A tyrosine on a helix marked the binding site of this target, a universal stress protein from Chitiniphilus. Nearby lay a histidine and an exposed strand edge, which a 63-residue minibinder joined. All structures and binding effects described here were computed, and none was measured.

Target sequence: MLKILVPVDGSENAKRALAHVIELTQSGLPLQVHLLNVQSPLQSKISLNAIASQATLDAYFHELGDEALAAGLALLNQARVPYQYSVEFGPPAKTIVDEAQKRGCHRIVMGTRGFGLISNLVVGSIAYQVVHLSTLPVTLVQ

Starting binder: MIDLKGYKLIEIYSGDKHIILWLRKNPEDPKKYEVYYKDAGSEELKEEKDLTEEELIELIESF

Predicted starting complex, target first:
Amino acid sequence: MLKILVPVDGSENAKRALAHVIELTQSGLPLQVHLLNVQSPLQSKISLNAIASQATLDAYFHELGDEALAAGLALLNQARVPYQYSVEFGPPAKTIVDEAQKRGCHRIVMGTRGFGLISNLVVGSIAYQVVHLSTLPVTLVQ
Amino acid sequence: MIDLKGYKLIEIYSGDKHIILWLRKNPEDPKKYEVYYKDAGSEELKEEKDLTEEELIELIESF
């Protein structure tokens, strides 16, 4: 059975990537999904860590992760696709690749298009960083 | 037959297009990439050598 890691961030790009995987199941490919959200440190968190308890910050970031997962979980339940999910903390591209390896995933499927880039080039985009770091096949959905 | 052992495999879906792409860094210049790619339903393999990262991204975005 094929196990696919799908990172999501609440964006339409992430939804298209997940929809692609769901379509594969409906064409008869036996697979399961690990739906992942990565919460990364914010630059302002240095000050927040000095003020708020670690437990309060952890709860806040888990709530943000749950919100980012919500639409994807609904789609997977509706399509009756077998899945697991997690919220992880860390640098996004490294955390995606590490989680895929930890969970025994066979490939990563993710969206590529961003918005608001200075030169219309997607330099430093999380998707392209994953391509550089991954030893697993990567599917880019545009 | 071209030997693609050691290349990273990337699939790109863009609208109705499905591209299979093999990627590696140039052993002599790690800032450059060597790429082979094709439409999934085609036997025609295309080659791009000496791509910068920006040129690689532009190629992928062009599909």
């Amino acid at each position: 059975m094929l196990k696919i890691l799908v990172p999501v961030d609440g964006s339409e790009n992430a939804k298209r990537a997940l929809a692609h995987v769901i379509e594969l199941t409906q064409s008869g490919l036996p697979l399961q999904v690990h739906l992942l959200n990565v919460q990364s440190p914010l630059q302002s968190k240095i000050s927040l860590n000095a003020i708020a308890s670690q437990a309060t910050l952890d709860a806040y970031f888990h709530e943000l992760g749950d919100e980012a997962l919500a639409a994807g979980l609904a789609l997977l339940n509706q399509a009756r696709v077998p899945y697991q999910y997690s919220v992880e903390f860390g640098p996004p591209a490294k955390t995606i690749v590490d989680e895929a390896q930890k969970r025994g995933c066979h490939r990563i499927v993710m969206g590529t298009r961003g918005f608001g880039l200075i030169s219309n080039l997607v330099v430093g985009s999380i998707a392209y960083q994953v391509v550089h770091l991954s030893t697993l096949p990567v599917t880019l959905v545009q | 037959m071209i030997d693609l052992k050691g290349y990273k495999l990337i699939e790109i879906y863009s609208g109705d297009k499905h591209i299979i792409l093999w990627l590696r860094k140039n052993p002599e210049d790690p800032k450059k990439y060597e790429v082979y790619y094709k439409d999934a339903g085609s036997e025609e393999l295309k080659e791009e050598k000496d791509l910068t990262e920006e040129e690689l991204i532009e190629l992928i975005e062009s599909f």

The binder's first strand paired with the target's backbone from Val138 to Gln142, while its helix lay against target Tyr128. Below, His20 and residues numbered above 100 are the target's, and the rest are the binder's. Each mutant was built on and compared with the current lead, initially the starting design.

## Mutant 1

Proline in place of Lys25, with asparagine in place of Asp29, left predicted binding about the same. Neither position, in the second strand and a loop respectively, touched the target steadily before or after.

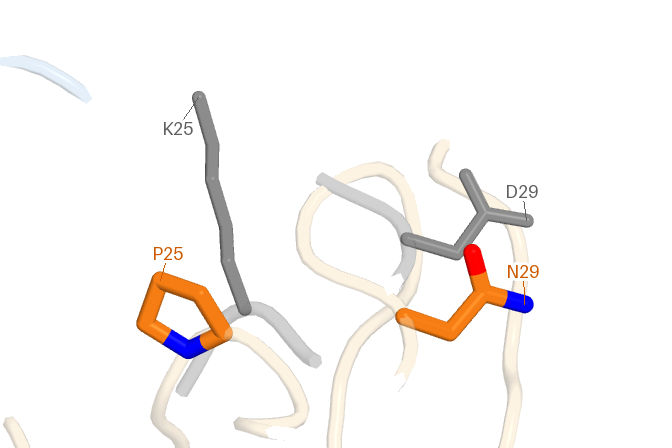
Proline in place of Lys25 and asparagine in place of Asp29, with old side chains gray, new ones orange and no target residue (blue in close-ups) near enough to draw. Here and below, any dashes link polar atoms that lie close in one sampled model; the text goes by what most predictions agree on, which may be fewer bonds.

## Mutant 2

Arginine in place of Ser14 made little predicted difference. The longer first-strand side chain rested against target Gln142, which serine had only grazed, but Ile12 lost that same partner.

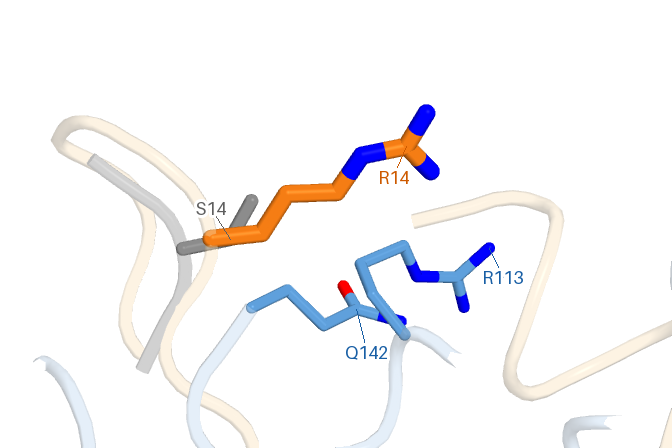
Arginine in place of Ser14, with target Arg113 and Gln142.

## Mutant 3

Methionine in place of Glu11 and methionine in place of Ile57 were together computed to be strongly unfavorable. Position 11 kept its strand pairing but lost a salt bridge to target Arg107 and a hydrogen bond to Thr139. Helix position 57 still met Tyr128, so the missing carboxylate seemed the likelier cause.

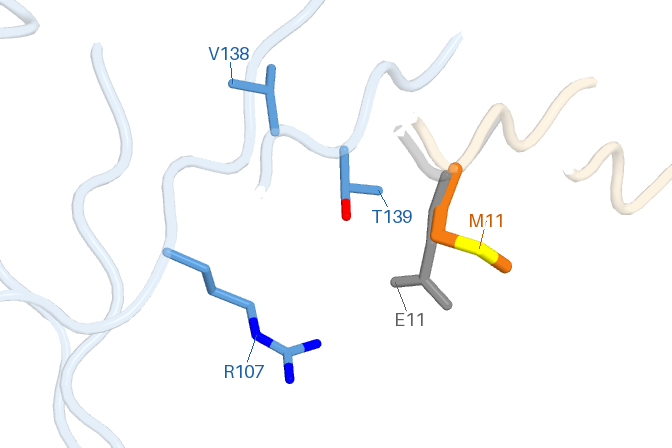
Methionine in place of Glu11, with target Arg107, Val138 and Thr139.

## Mutant 4

With glutamine in place of Ile10 and serine in place of Tyr13, the design was predicted to bind far worse. It had no reliable docked position. Ile10 had lain against target Val131 and Leu140, and Tyr13 against His20 and Thr139, so polar replacements probably stripped the pairing strand of hydrophobic support.

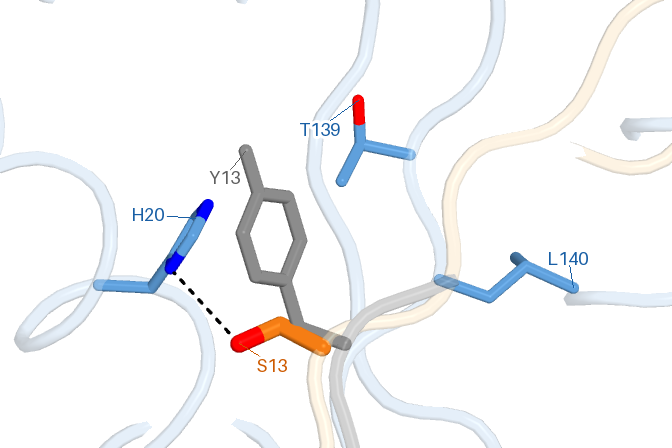
Serine in place of Tyr13, with target His20, Thr139 and Leu140.

## Mutant 5

Asparagine in place of Lys8, with arginine in place of Lys25, was predicted to bind more tightly and became the current lead. Lys8 had hydrogen-bonded to the target backbone at Val131, His132 and Ser134; the shorter asparagine reached only Ser134. Arg25 added a hydrogen bond to His132, and Leu9, Ile10 and Ser14 gained contacts along the strand, though Glu11 lost its bond to Thr139. Neither mutation could be credited alone.

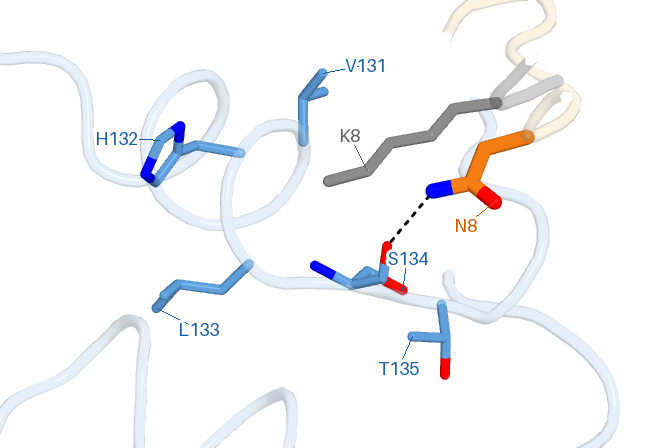
Asparagine in place of Lys8, with target Val131 through Thr135.

## Mutant 6

Valine in place of Ile57 was computed to be favorable and was carried forward. Both side chains touched target Tyr128, but the smaller one may have let the helix settle closer. Asn8 gained a hydrogen bond to the Leu136 backbone, and Tyr33 and Glu53 leaned against His132, while Arg25 lost its bond there.

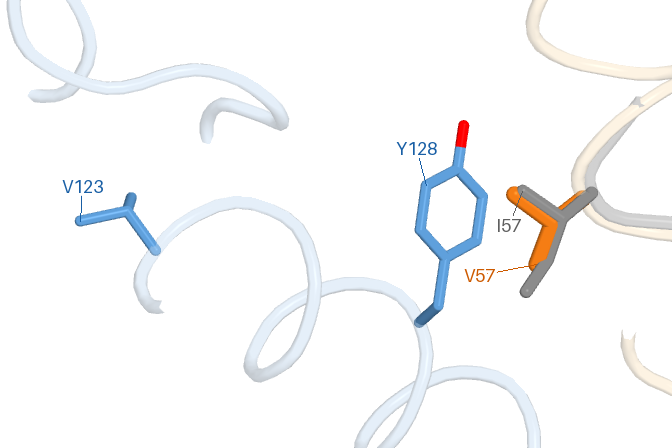
Valine in place of Ile57, with target Val123 and Tyr128.

## Mutant 7

Arginine in place of Ser14, now with lysine in place of Glu58, was predicted to bind more weakly. Position 14 kept its hydrogen bond to target Gln142, and helix position 58 stayed out of contact, yet Ile10 and Ile60 both left Leu140. Arg14 had been neutral in an earlier background, hinting at an indirect effect of the charge reversal.

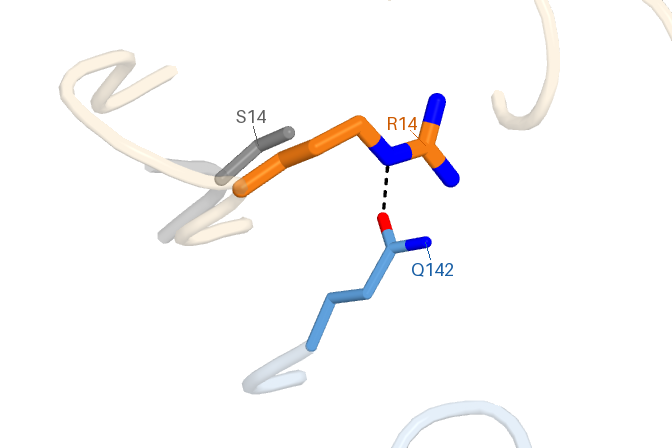
Arginine in place of Ser14, with target Gln142.

## Mutant 8

Serine in place of Lys5, with phenylalanine in place of Glu53, was predicted to bind better and became the current lead. Loop position 5 made no steady contact either way. Helix position 53 switched from target His132 to Tyr128, a plausible aromatic pairing. Arg25 regained its hydrogen bond to His132 and lay against the ring, which Tyr33 no longer leaned on.

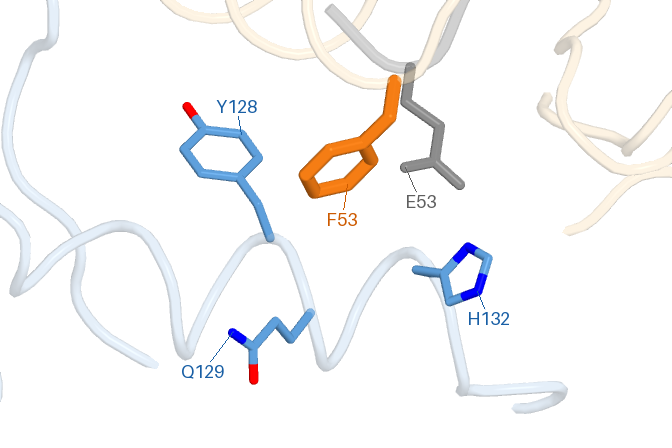
Phenylalanine in place of Glu53, with target Tyr128, Gln129 and His132.

## Mutant 9

Leucine in place of Phe53 and lysine in place of Glu61 proved unfavorable in the computation. Leucine failed to reach target Tyr128 as the phenyl ring had. Glu61, which had moved from its original salt bridge with Arg113 to a hydrogen bond with Tyr128, gave way to a lysine that merely touched the tyrosine.

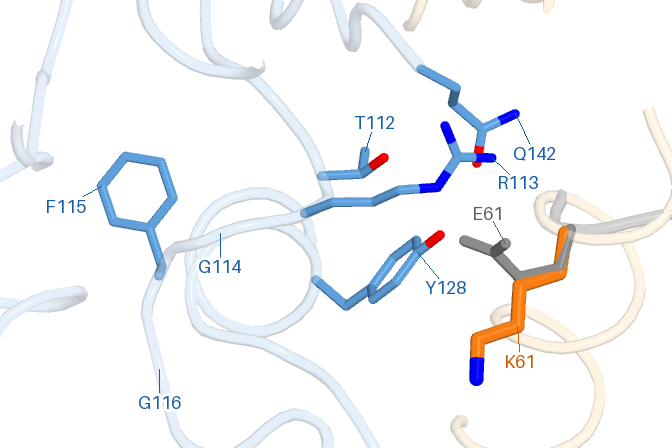
Lysine in place of Glu61, with target Arg113, Tyr128 and Gln142.

## Mutant 10

Alanine in place of Glu11, with tryptophan in place of Ile60, was predicted to bind much more weakly. No dependable complex emerged. Alanine offered little to cover target Thr139, and tryptophan may have been too bulky for Ile60's spot against Tyr128 and Leu140.

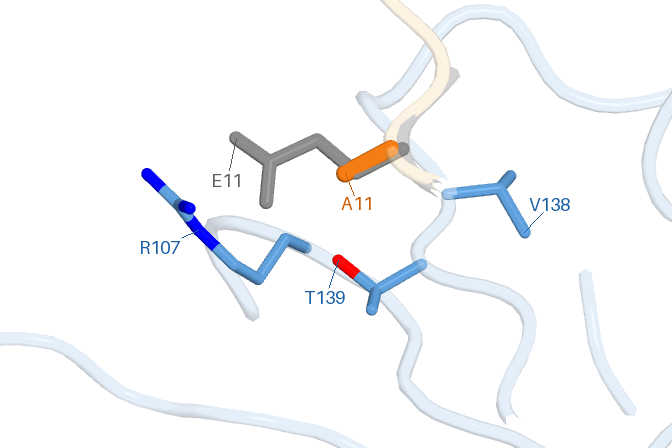
Alanine in place of Glu11, with target Arg107, Val138 and Thr139.

## Mutant 11

Predicted binding hardly moved with valine in place of Ile2 and lysine in place of Glu61. Loop position 2 stayed clear of the target, and Lys61 again gave up the hydrogen bond to Tyr128. That bond thus looked dispensable, pointing to the loss of Phe53 as the trouble in mutant 9.

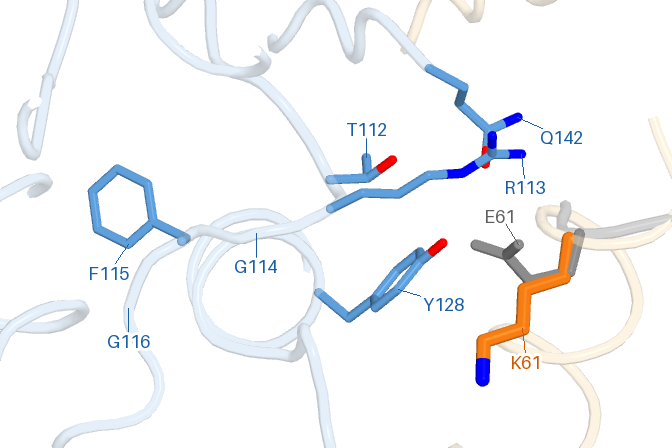
Lysine in place of Glu61, with target Arg113, Phe115 and Tyr128.

## Mutant 12

Histidine in place of Tyr13, with arginine in place of Tyr33, was predicted to bind worse. The smaller ring at 13 kept target His20 but lost Thr139. In the third strand, Arg33 preserved the hydrogen bond to His132, while Arg25 stopped resting on that ring. Either loss might have contributed.

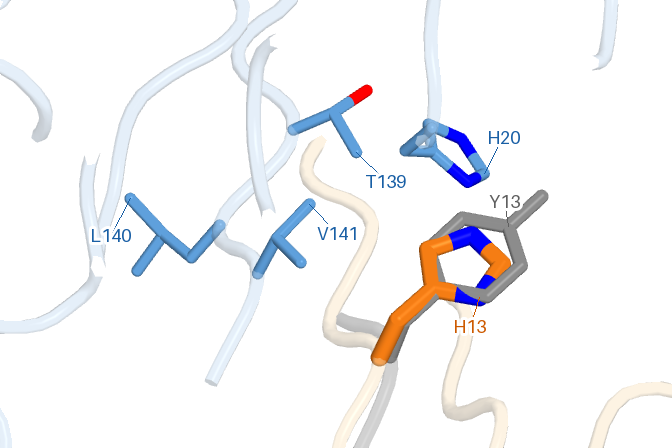
Histidine in place of Tyr13, with target His20, Thr139 and Val141.

## Mutant 13

The computed effect of isoleucine in place of Glu11 and isoleucine in place of Glu61 was very unfavorable. Ile11 kept the strand pairing, but Ile61 only brushed target Tyr128, and Asn8, Leu9 and Ser14 each lost a contact. Removing two acids near Arg107 and Arg113 may have weakened electrostatic attraction.

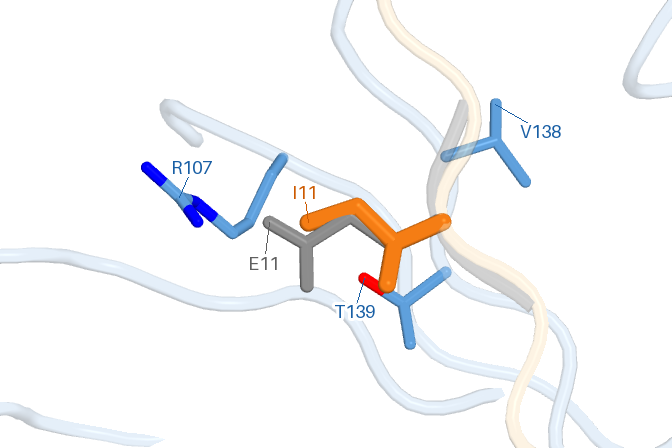
Isoleucine in place of Glu11, with target Arg107, Val138 and Thr139.

## Mutant 14

Asparagine in place of Arg25, with aspartate in place of Glu61, was predicted to bind more weakly. Asp61 hydrogen-bonded to target Tyr128 and formed a salt bridge with Arg113, though it no longer lay against the tyrosine. The short Asn25 lost His132 altogether, which may have outweighed the new bridge.

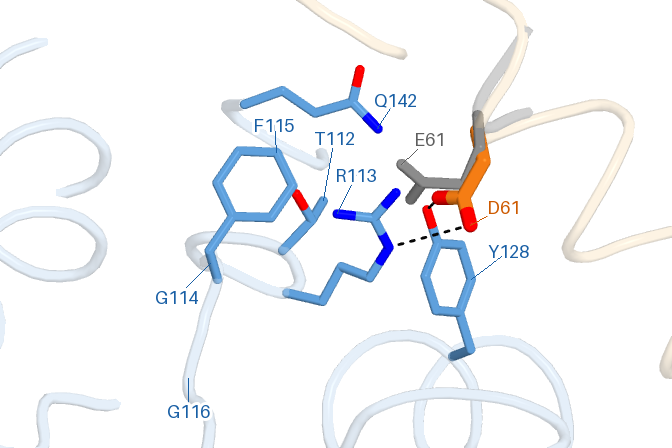
Aspartate in place of Glu61, with target Arg113, Tyr128 and Gln142.

## Mutant 15

With phenylalanine in place of Leu9 and leucine in place of Glu11, the design was predicted to bind far worse. Both positions kept their backbone bonds and their contacts with target Pro137 and Thr139, respectively, although Ile10 lost Val131. The contacts did little to explain so large a drop.

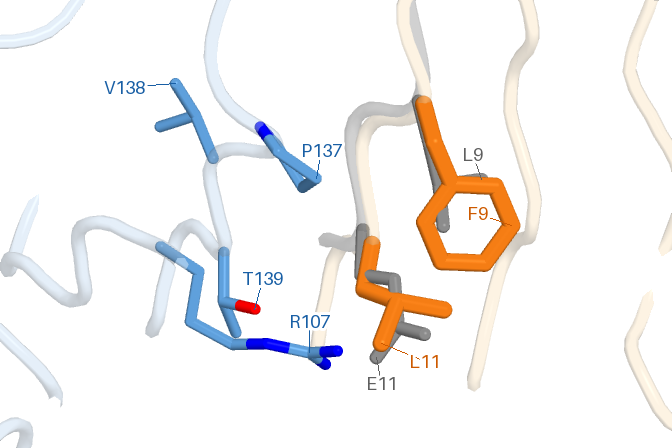
Leucine in place of Glu11 and phenylalanine in place of Leu9, with target Arg107, Pro137 and Thr139.

## Mutant 16

Leucine in place of Val57 and arginine in place of Ile60 were computed to be highly unfavorable. Both still touched target Tyr128, but position 60 lost Leu140 and Glu61 came away from the tyrosine. Extra bulk and a charge in this hydrophobic patch probably displaced the helix.

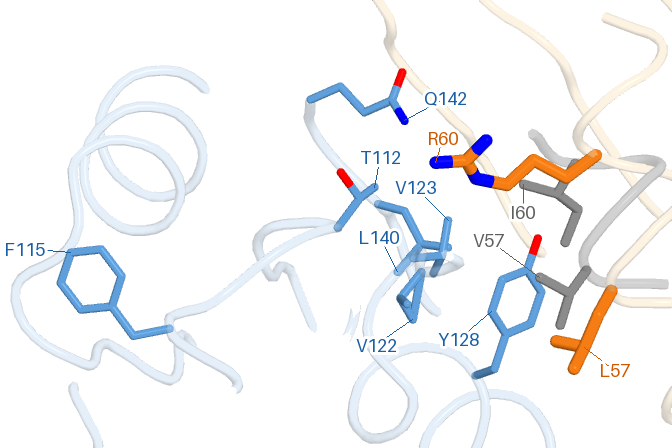
Arginine in place of Ile60 and leucine in place of Val57, with target Val123, Tyr128 and Leu140.

## Mutant 17

Lysine in place of Ile12, with leucine in place of Tyr13, was predicted to bind about as well as the current lead. Lys12 traded target Leu140 for Thr112 and a hydrogen bond to Gln142, which Ser14 relinquished. Leu13 kept His20 and Thr139 and added Val141, suggesting that an aromatic ring was not essential there.

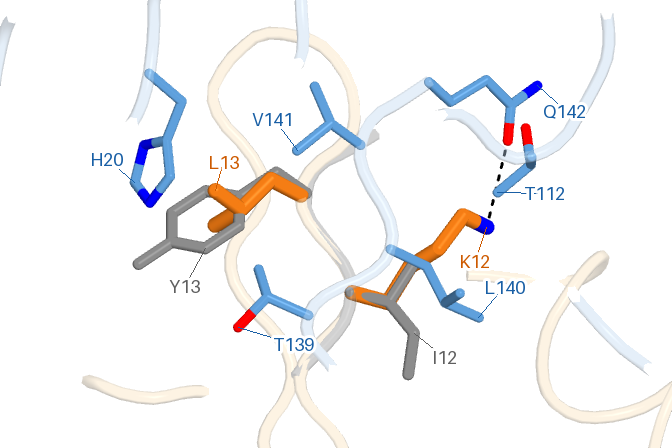
Leucine in place of Tyr13 and lysine in place of Ile12, with target His20, Thr112, Val141 and Gln142.

## The best design

Mutant 8 was best overall and was predicted to bind far better than the start, with a confidently modelled interface. It carried Ser5, Asn8, Arg25, Phe53 and Val57.

Final binder: MIDLSGYNLIEIYSGDKHIILWLRRNPEDPKKYEVYYKDAGSEELKEEKDLTFEELVELIESF

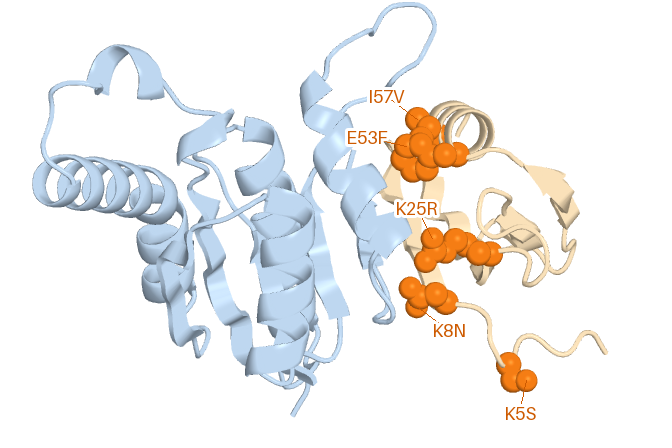
The final complex, with the target pale blue, the binder pale orange and side chains differing from the start as orange spheres.

## What the target wanted

The predictions favored a strand, binder residues 9 to 13, paired with target Val138 through Gln142. It did best with hydrophobic Ile10 against Val131, tyrosine or leucine at 13 covering His20 and Thr139, and Asn8 bonding to the preceding target loop. Glu11 seemed worth keeping: every nonpolar replacement came with a large predicted loss, although none was tried alone and the final model lacked the Arg107 salt bridge.

Around target Tyr128, the predictions favored aromatic Phe53, small Val57 and aliphatic Ile60, with more latitude at 61. At His132 they favored the long reach of Arg25 beside Tyr33. The changes to avoid, all inferred from paired mutations, were polar side chains at 10 and 13, a short one at 25, and bulk or charge at 60.